# A nanobody against a TrkA family potassium uptake protein

The target is a TrkA family potassium uptake protein from an Erysipelotrichia bacterium.

Target sequence: MSKINTNKLTIIVGCGRLGAELANSISDNNGDVIIIDQNKDSLRRLSFSFGGIATVKDGTDIDVLKEVNIEKAGTVIAVTDDENTNIMIALMAKKYFNVKNVILRVHDNSKQPLYNDTDIHVICPSELTSKAVKEMMGGGK

Starting nanobody, numbered sequentially like the target: QVQLQESGGGLVQAGGSLRLSCAASGNTLIPGRMGWYRQAPGKEREFVAAIDLNGGTKYADSVKGRFTISRDNAKNTVYLQMNSLKPEDTAVYYCASLKDKYWGQGTQVTVSS

Backbone model:
């Protein structure tokens, strides 16, 4: 699906390769996006055309999340390099701030009991990649 | 939620200089690409200069070497230093943000011969 609902604010925590790619894409499709990273050097990944908003702050800080207007965000995406940080942000967004669309990146599913009874959308890149490779190896129907 | 306010315009003789400022609301939020545009009476609004979040710049050919765009992210302010001004630089100058979705009210620059 090439269409993303970008009519509402998207908050991305983590400006690594995935976070920056998502931020650039949302901005290029005229979506409203705020991206948070503690390291200002990570912002170099944002393109010249990036028209959203960035902040160099701690994305686990509730006051920072309020400052970026998380209470009115349609989507929160937690994609820092620290899985435990991502889980904390996702749970705060879903359970405390009642954000409807929360996306969480994890390294593996070992901590699934922390979030498996929520409707948080979980992305595990190693699992997705493994599944794709197996299909290319000629996996059966 | 972003409000833009231009200042620094005025009347100047040809060859003179002015520095325009564009202040954005919000203390710790860093807007991405910011730009300056201008519109002379009876003409279409035209691009002047842009600066990205990391300090990368782009200029219209008509102003290269004379105008310099810069930003101070701590103050949420973008500047346009205009040197060697010509009468054809006379226009209302507008600051723009967020892929030109948000515009300031404009500041008049008049360059007399």
């Amino acid at each position: 699906m090439s269409k993303i609902n970008t009519n509402k604010l998207t908050i991305i925590v983590g400006c690594g390769r995935l976070g920056a790619e998502l931020a650039n894409s949302i901005s290029d499709n005229n979506g409203d996006v705020i991206i948070i990273d503690q390291n200002k050097d990570s912002l170099r990944r944002l393109s010249f055309s990036f028209g959203g908003i960035a902040t160099v702050k701690d994305g686990t800080d509730i006051d920072v999340l309020k400052e970026v207007n998380i209470e009115k965000a349609g989507t929160v995406i937690a994609v820092t390099d620290d899985e435990n940080t991502n889980i904390m942000i996702a749970l705060m967004a879903k359970k405390y701030f009642n954000v409807k669309n929360v996306i969480l990146r994890v390294h593996d599913n070992s901590k699934q009991p922390l979030y498996n009874d929520t409707d948080i959308h979980v992305i595990c890149p190693s699992e997705l990649t493994s599944k794709a490779v197996k299909e290319m190896m000629g996996g059966g129907k | 939620q972003v409000q833009l306010q231009e200042s620094g315009g005025g009347l100047v003789q040809a060859g003179g200089s002015l520095r325009l400022s564009c202040a954005a609301s919000g203390n710790t939020l860093i807007p991405g690409r910011m730009g300056w545009y201008r519109q002379a009476p009876g003409k279409e609004r035209e691009f002047v200069a842009a600066i990205d979040l990391n300090g990368g710049t782009k200029y219209a050919d008509s102003v290269k070497g004379r105008f310099t765009i810069s930003r101070d992210n701590a103050k949420n302010t973008v500047y346009l230093q205009m040197n060697s001004l010509k009468p054809e630089d006379t226009a209302v100058y507008y600051c723009a943000s967020l892929k030109d979705k948000y515009w300031g009210q404009g500041t008049q620059v008049t360059v007399s011969s």

All structures and effects on binding described here are computed predictions, not measurements.

## CDR2 beside the target's Phe48

Problem: Is K58F a predicted upgrade over the starting design?

Solution: No, it's a large downgrade. The binder's Lys58 rests against the target's Phe48, and with phenylalanine there no reliable complex emerges. Pairing two aromatic rings sounds attractive, but this spot may need lysine's slim, flexible chain.

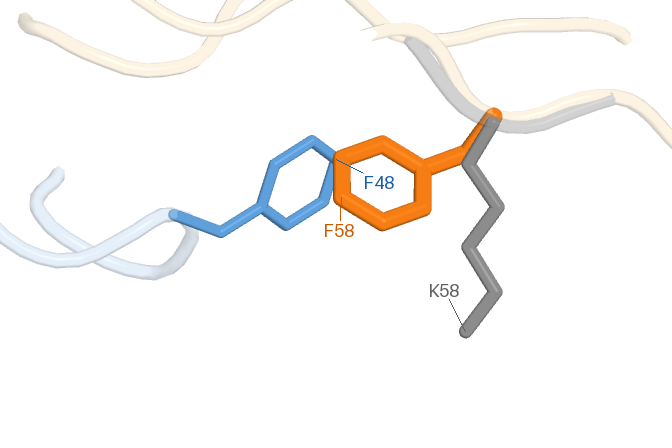
K58F laid onto the earlier design's pose near target Phe48, with the old side chain gray, the new one orange and target residues blue. The close-ups each come from a single predicted structure, whose polar contacts are dashed; the description keeps to bonds found in a majority of the models.

## CDR1 along the target's strand

Problem: Does T28Y favor or disfavor predicted binding?

Solution: It favors binding, and becomes the best design so far. The binder's Thr28 touches target Lys57 and hydrogen-bonds to Glu67. Tyr28 lies against both and gains a backbone hydrogen bond to target Thr55. The ring's broader surface and the new bond probably outweigh losing the Glu67 bond and a contact between binder Lys99 and target Ser27.

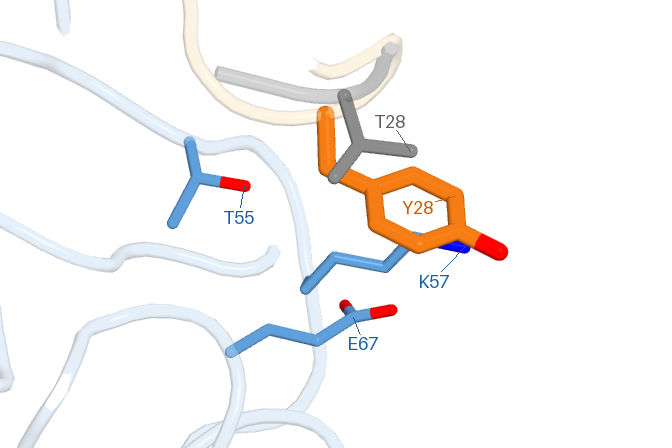
T28Y with target Thr55, Lys57 and Glu67.

Problem: Does Y28F improve predicted binding?

Solution: No, it's roughly neutral, so Tyr28 stays. Phenylalanine keeps the same contacts with target Thr55, Lys57 and Glu67, suggesting that tyrosine's hydroxyl adds little.

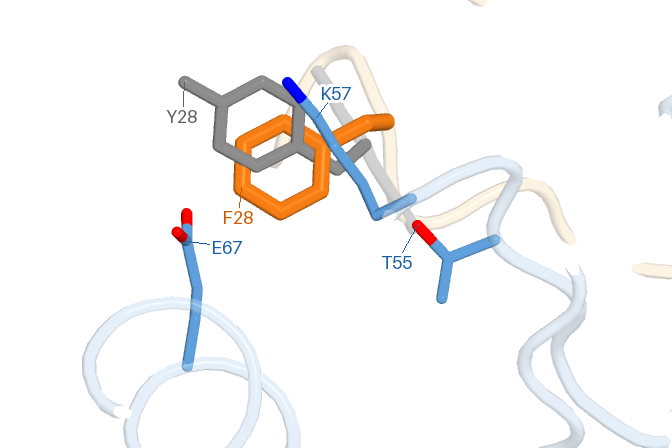
Y28F with target Thr55, Lys57 and Glu67.

Problem: Compared with the best design so far, does G32T have improved binding in the model?

Solution: No, it declines sharply. The binder's Gly32 makes a backbone-to-backbone hydrogen bond with target Gly52, while the threonine variant finds no dependable pose. Backbones this close may leave no room for a branched side chain.

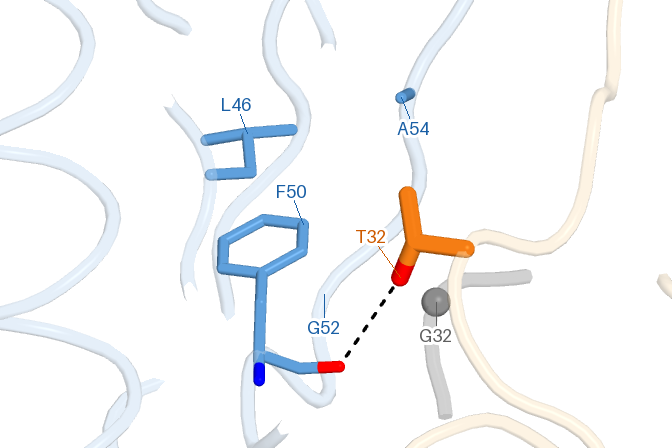
G32T with target Leu46, Phe50, Gly52 and Ala54.

Problem: If we swap in G32P, is the binder expected to hold on any differently?

Solution: Yes, it loses much of its hold. Again there is no convincing pose. Proline lacks a backbone NH and restricts the chain's shape, so it may disrupt the pairing with target Gly52. Both swaps suggest a need for glycine's small size or flexibility.

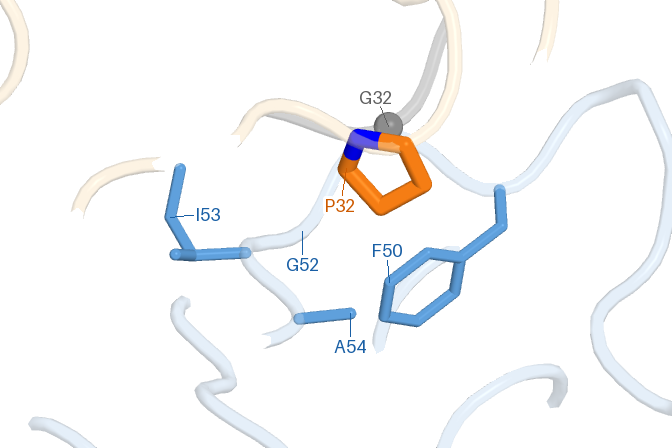
G32P with target Phe50, Gly52, Ile53 and Ala54.

Problem: Can I30Q out-bind the best design so far in the prediction?

Solution: No, it falls short. Binder residue 30 keeps its backbone hydrogen bond with target Ala54, so the contacts don't explain the drop. Isoleucine's preference for an extended backbone might help shape the loop.

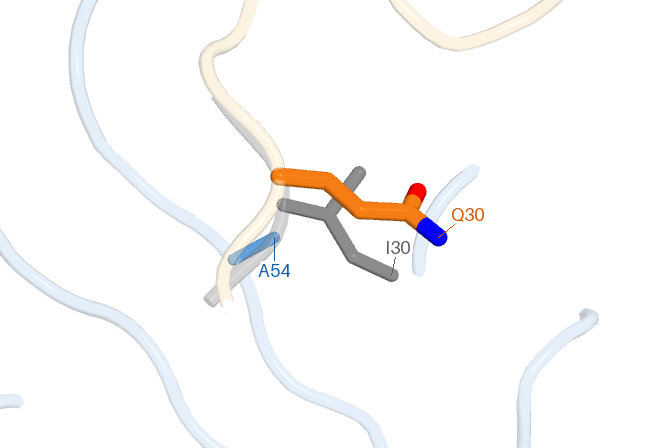
I30Q with target Ala54.

## CDR2 at the target's Leu43, Arg44 and Phe48

Problem: Is N54W an upgrade for predicted binding?

Solution: No, it's a steep downgrade. The binder's Asn54 hydrogen-bonds to the backbone of target Leu43 and leans on Arg44. Tryptophan touches both residues but loses the bond, and its extra surface apparently cannot replace a well-placed polar group.

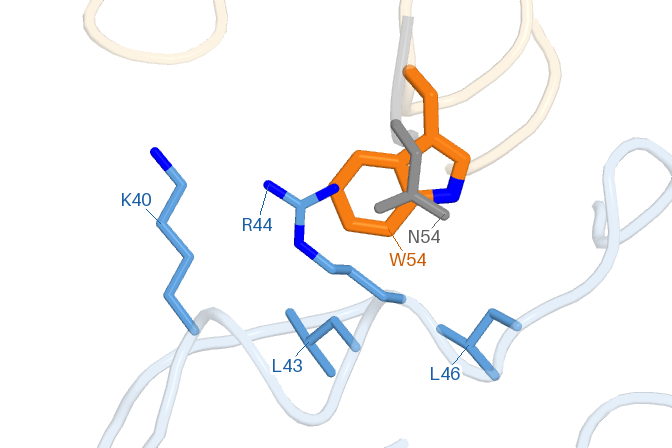
N54W with target Lys40, Leu43, Arg44 and Leu46.

Problem: In the model, does D52E favor or disfavor binding?

Solution: It strongly disfavors binding. The binder's Asp52 sits against target Phe48, and glutamate leaves the complex without a trustworthy pose. The charge is unchanged, so the extra methylene is the likely trouble in a snug space.

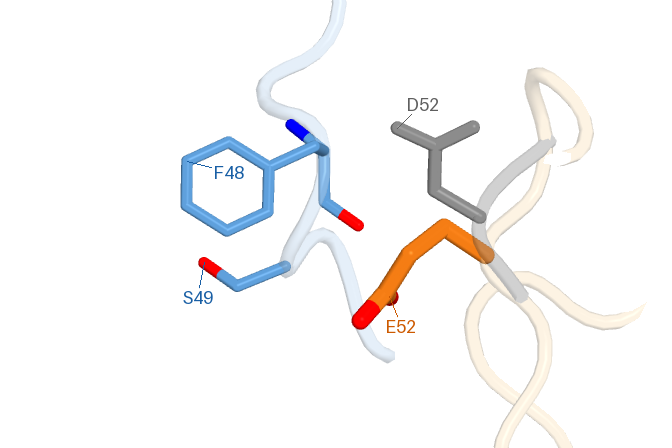
D52E with target Phe48 and Ser49.

## CDR3 at the target's Asp32

Problem: Is K101Y predicted to improve binding?

Solution: No, it makes binding much worse. The binder's Lys101 forms a salt bridge with target Asp32. Tyrosine cannot supply the positive charge, and no clear binding arrangement is found, which suggests that this pair anchors CDR3.

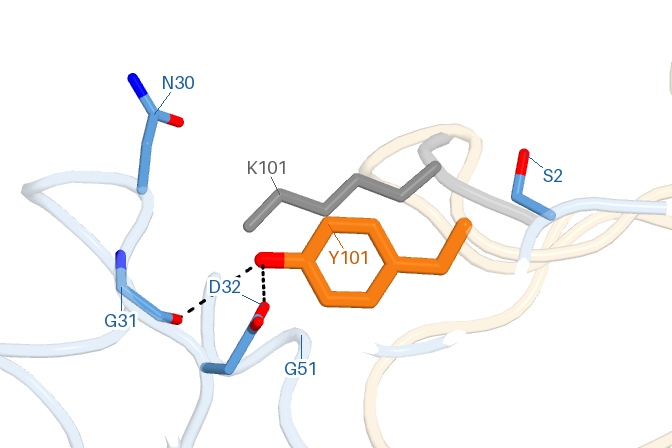
K101Y with target Asn30, Gly31, Asp32 and Gly51.

## CDR1 at the target's Phe48 to Ile53

Problem: Does the R33L version show improved predicted binding over the best design so far?

Solution: Yes, binding improves, and this swap is carried forward. Like arginine, the binder's Leu33 presses on target Phe48 and bonds backbone to backbone with Phe50. The only contact change is that binder Tyr28 lets go of target Glu67, which doesn't explain a gain. Plausibly, leucine meets the Phe48 ring without bringing a charge into a hydrophobic spot.

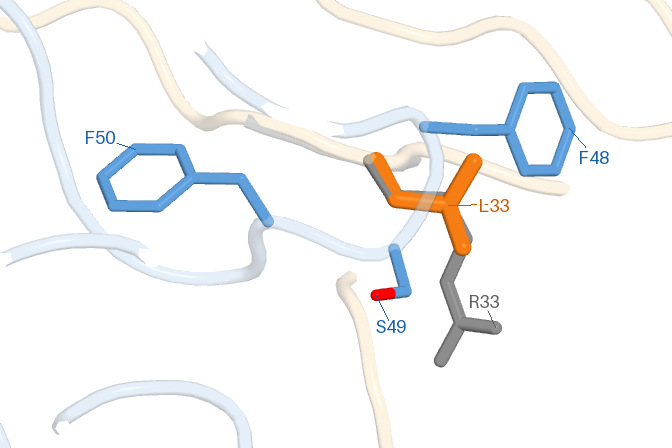
R33L with target Phe48, Ser49 and Phe50.

Problem: With P31A swapped in, does the modelled grip change?

Solution: Yes, it weakens. The binder's Pro31 only grazes target Gly52 and Ile53, and alanine grazes Gly52 alone. So little contact is lost that proline's main job may be to stiffen the loop between binder Ile30 and Gly32, both of which bond to the target's backbone.

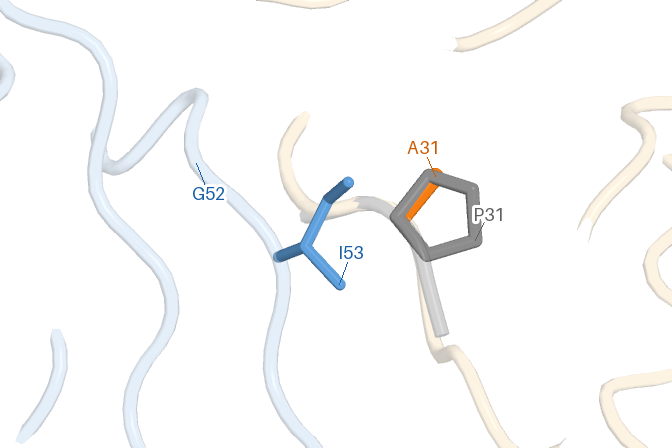
P31A with target Gly52 and Ile53.

## CDR3 at the target's Gly51

Problem: Is L98G expected to out-bind the best design so far?

Solution: Yes, and it joins T28Y and R33L as the new reference. The binder's Leu98 lies against target Gly51, whereas glycine hardly reaches it. Contacts alone don't account for this gain. Removing the side chain may relieve crowding or let CDR3 settle more comfortably.

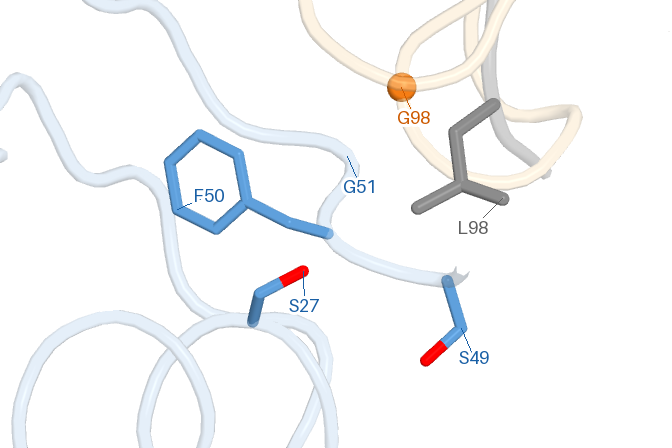
L98G with target Ser27, Ser49, Phe50 and Gly51.

## CDR2 around the target's Leu43

Problem: Does N54G count as a predicted upgrade?

Solution: No, it's a downgrade. The binder's Asn54 gives up its hydrogen bond to target Leu43 and its contact with Arg44, and glycine makes no lasting contact instead. Glycine and tryptophan both lose that bond, pointing to the amide as the useful feature. Tryptophan's larger penalty may reflect its bulk.

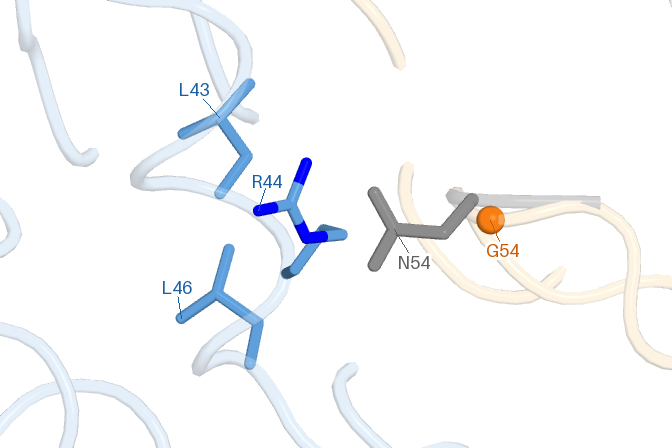
N54G with target Leu43, Arg44 and Leu46.

Problem: Does L53Q favor or disfavor computed binding?

Solution: It heavily disfavors binding. The binder's Leu53 nestles against target Leu43, while glutamine instead hydrogen-bonds to the backbone of target Leu46 and Ser47. Those bonds probably do little more than replace bonds to water, too small a return for the lost hydrophobic contact.

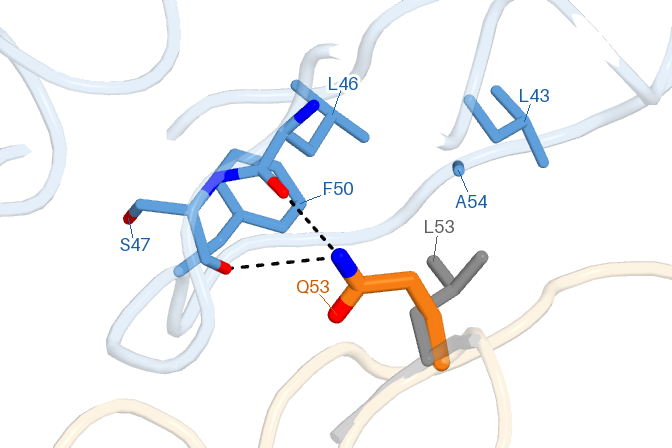
L53Q with target Leu43, Leu46, Ser47, Phe50 and Ala54.

## CDR1 at the target's Lys57

Problem: Does Y28L improve binding in the model?

Solution: No, it makes binding worse. Leucine keeps the backbone bond to target Thr55 and the contact with Lys57, and adds Glu67. Elsewhere, binder Leu53 reaches target Leu46 and binder Lys99 reaches target Gly51, so lost contacts are not the explanation. Since tyrosine matches phenylalanine and beats both threonine and leucine, a flat ring seems to suit the Lys57 surface.

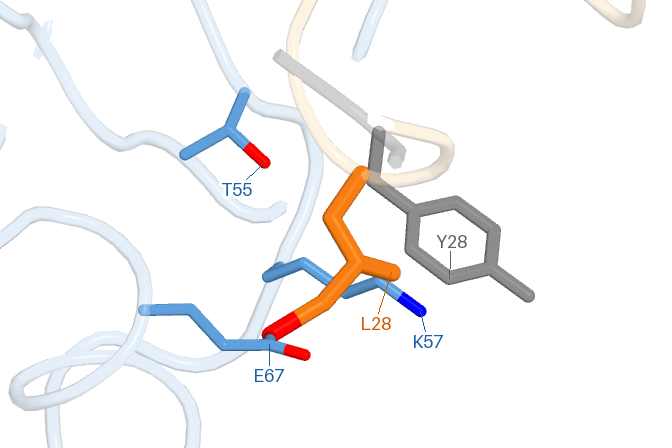
Y28L with target Thr55, Lys57 and Glu67.

## Around the target's Phe48

Problem: Compared with the best design so far, has A50K improved predicted binding?

Solution: No, binding is on a par, and the binder keeps Ala50. Either side chain at this CDR2 position only brushes target Phe48, so lysine probably finds room without gaining a partner.

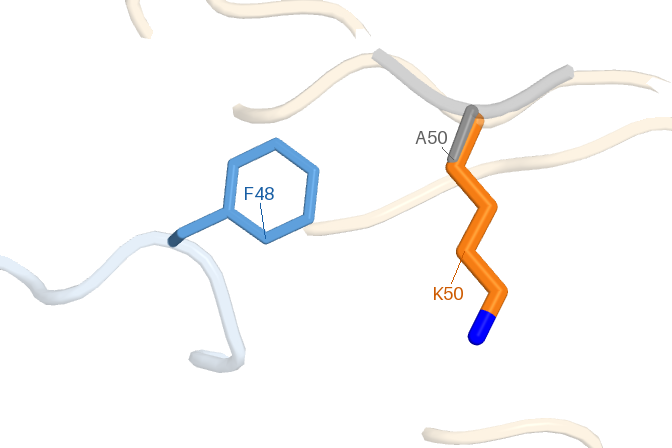
A50K with target Phe48.

Problem: If we swap in L33D, is the predicted hold any different?

Solution: Yes, it is far weaker. The binder's Asp33 retains the backbone bond with target Phe50 but loses leucine's contact with Phe48. A new contact between binder Lys99 and target Gly51 does not make up for it. A short, charged side chain seems a poor partner for that ring.

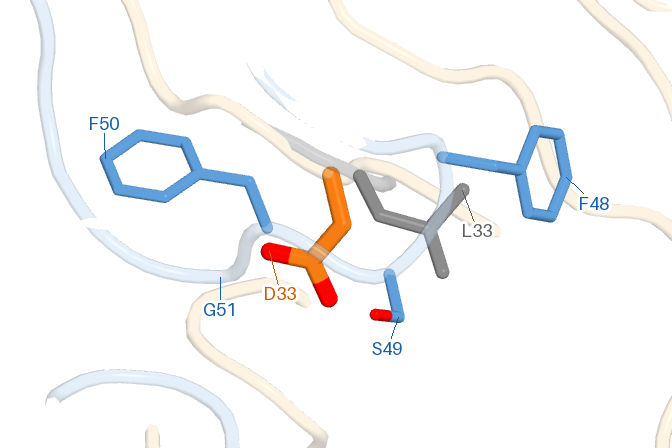
L33D with target Phe48, Ser49, Phe50 and Gly51.

Problem: Can L33F out-bind the best design so far in the model?

Solution: No, it falls far short. The binder's Phe33 keeps both the Phe48 contact and the Phe50 backbone bond, and also touches target Ser49, so the contacts show no obvious fault. The rigid ring may be too bulky here. Taken with arginine and aspartate, this suggests a preference for a medium-sized aliphatic side chain.

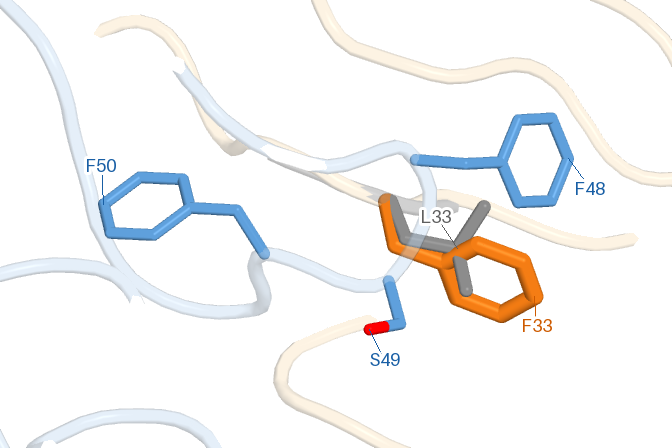
L33F with target Phe48, Ser49 and Phe50.

## What this target wants

The best design overall carries T28Y, R33L and L98G. It is predicted to bind far better than the starting nanobody, with a confidently modelled interface.

Its sequence: QVQLQESGGGLVQAGGSLRLSCAASGNYLIPGLMGWYRQAPGKEREFVAAIDLNGGTKYADSVKGRFTISRDNAKNTVYLQMNSLKPEDTAVYYCASGKDKYWGQGTQVTVSS

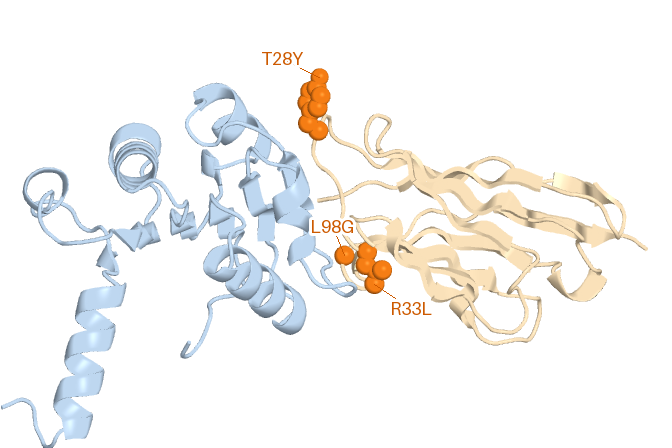
The whole final complex, with the target pale blue, the binder pale orange and the side chains that differ from the start as orange spheres.

The predictions favor a CDR1 whose backbone pairs with the target's: binder residues 28, 30, 32 and 33 bond to target Thr55, Ala54, Gly52 and Phe50, respectively. They favor keeping the binder's Ile30, Pro31 and Gly32, with an aromatic ring at 28 against target Lys57 and leucine at 33 against target Phe48. Binder Leu29 and framework Val2 also rest on target Ile53, though neither is varied here.

In CDR2, the predictions favor the short Asp52 and flexible Lys58 near target Phe48, hydrophobic Leu53 against target Leu43, and the Asn54 amide bonded to that residue's backbone. Binder position 50 accepts alanine or lysine. In CDR3, they favor glycine over leucine at 98 and a positive Lys101 facing target Asp32. The binder's Lys99 makes another salt bridge, to target Asp28, whose value is untested.

The changes to avoid, by these predictions, are added bulk at binder positions 32, 33, 52, 54 and 58, a polar or charged replacement for the leucines at 33 and 53, and loss of the amide at 54 or the charge at 101. Fit appears to matter more than the number of contacts.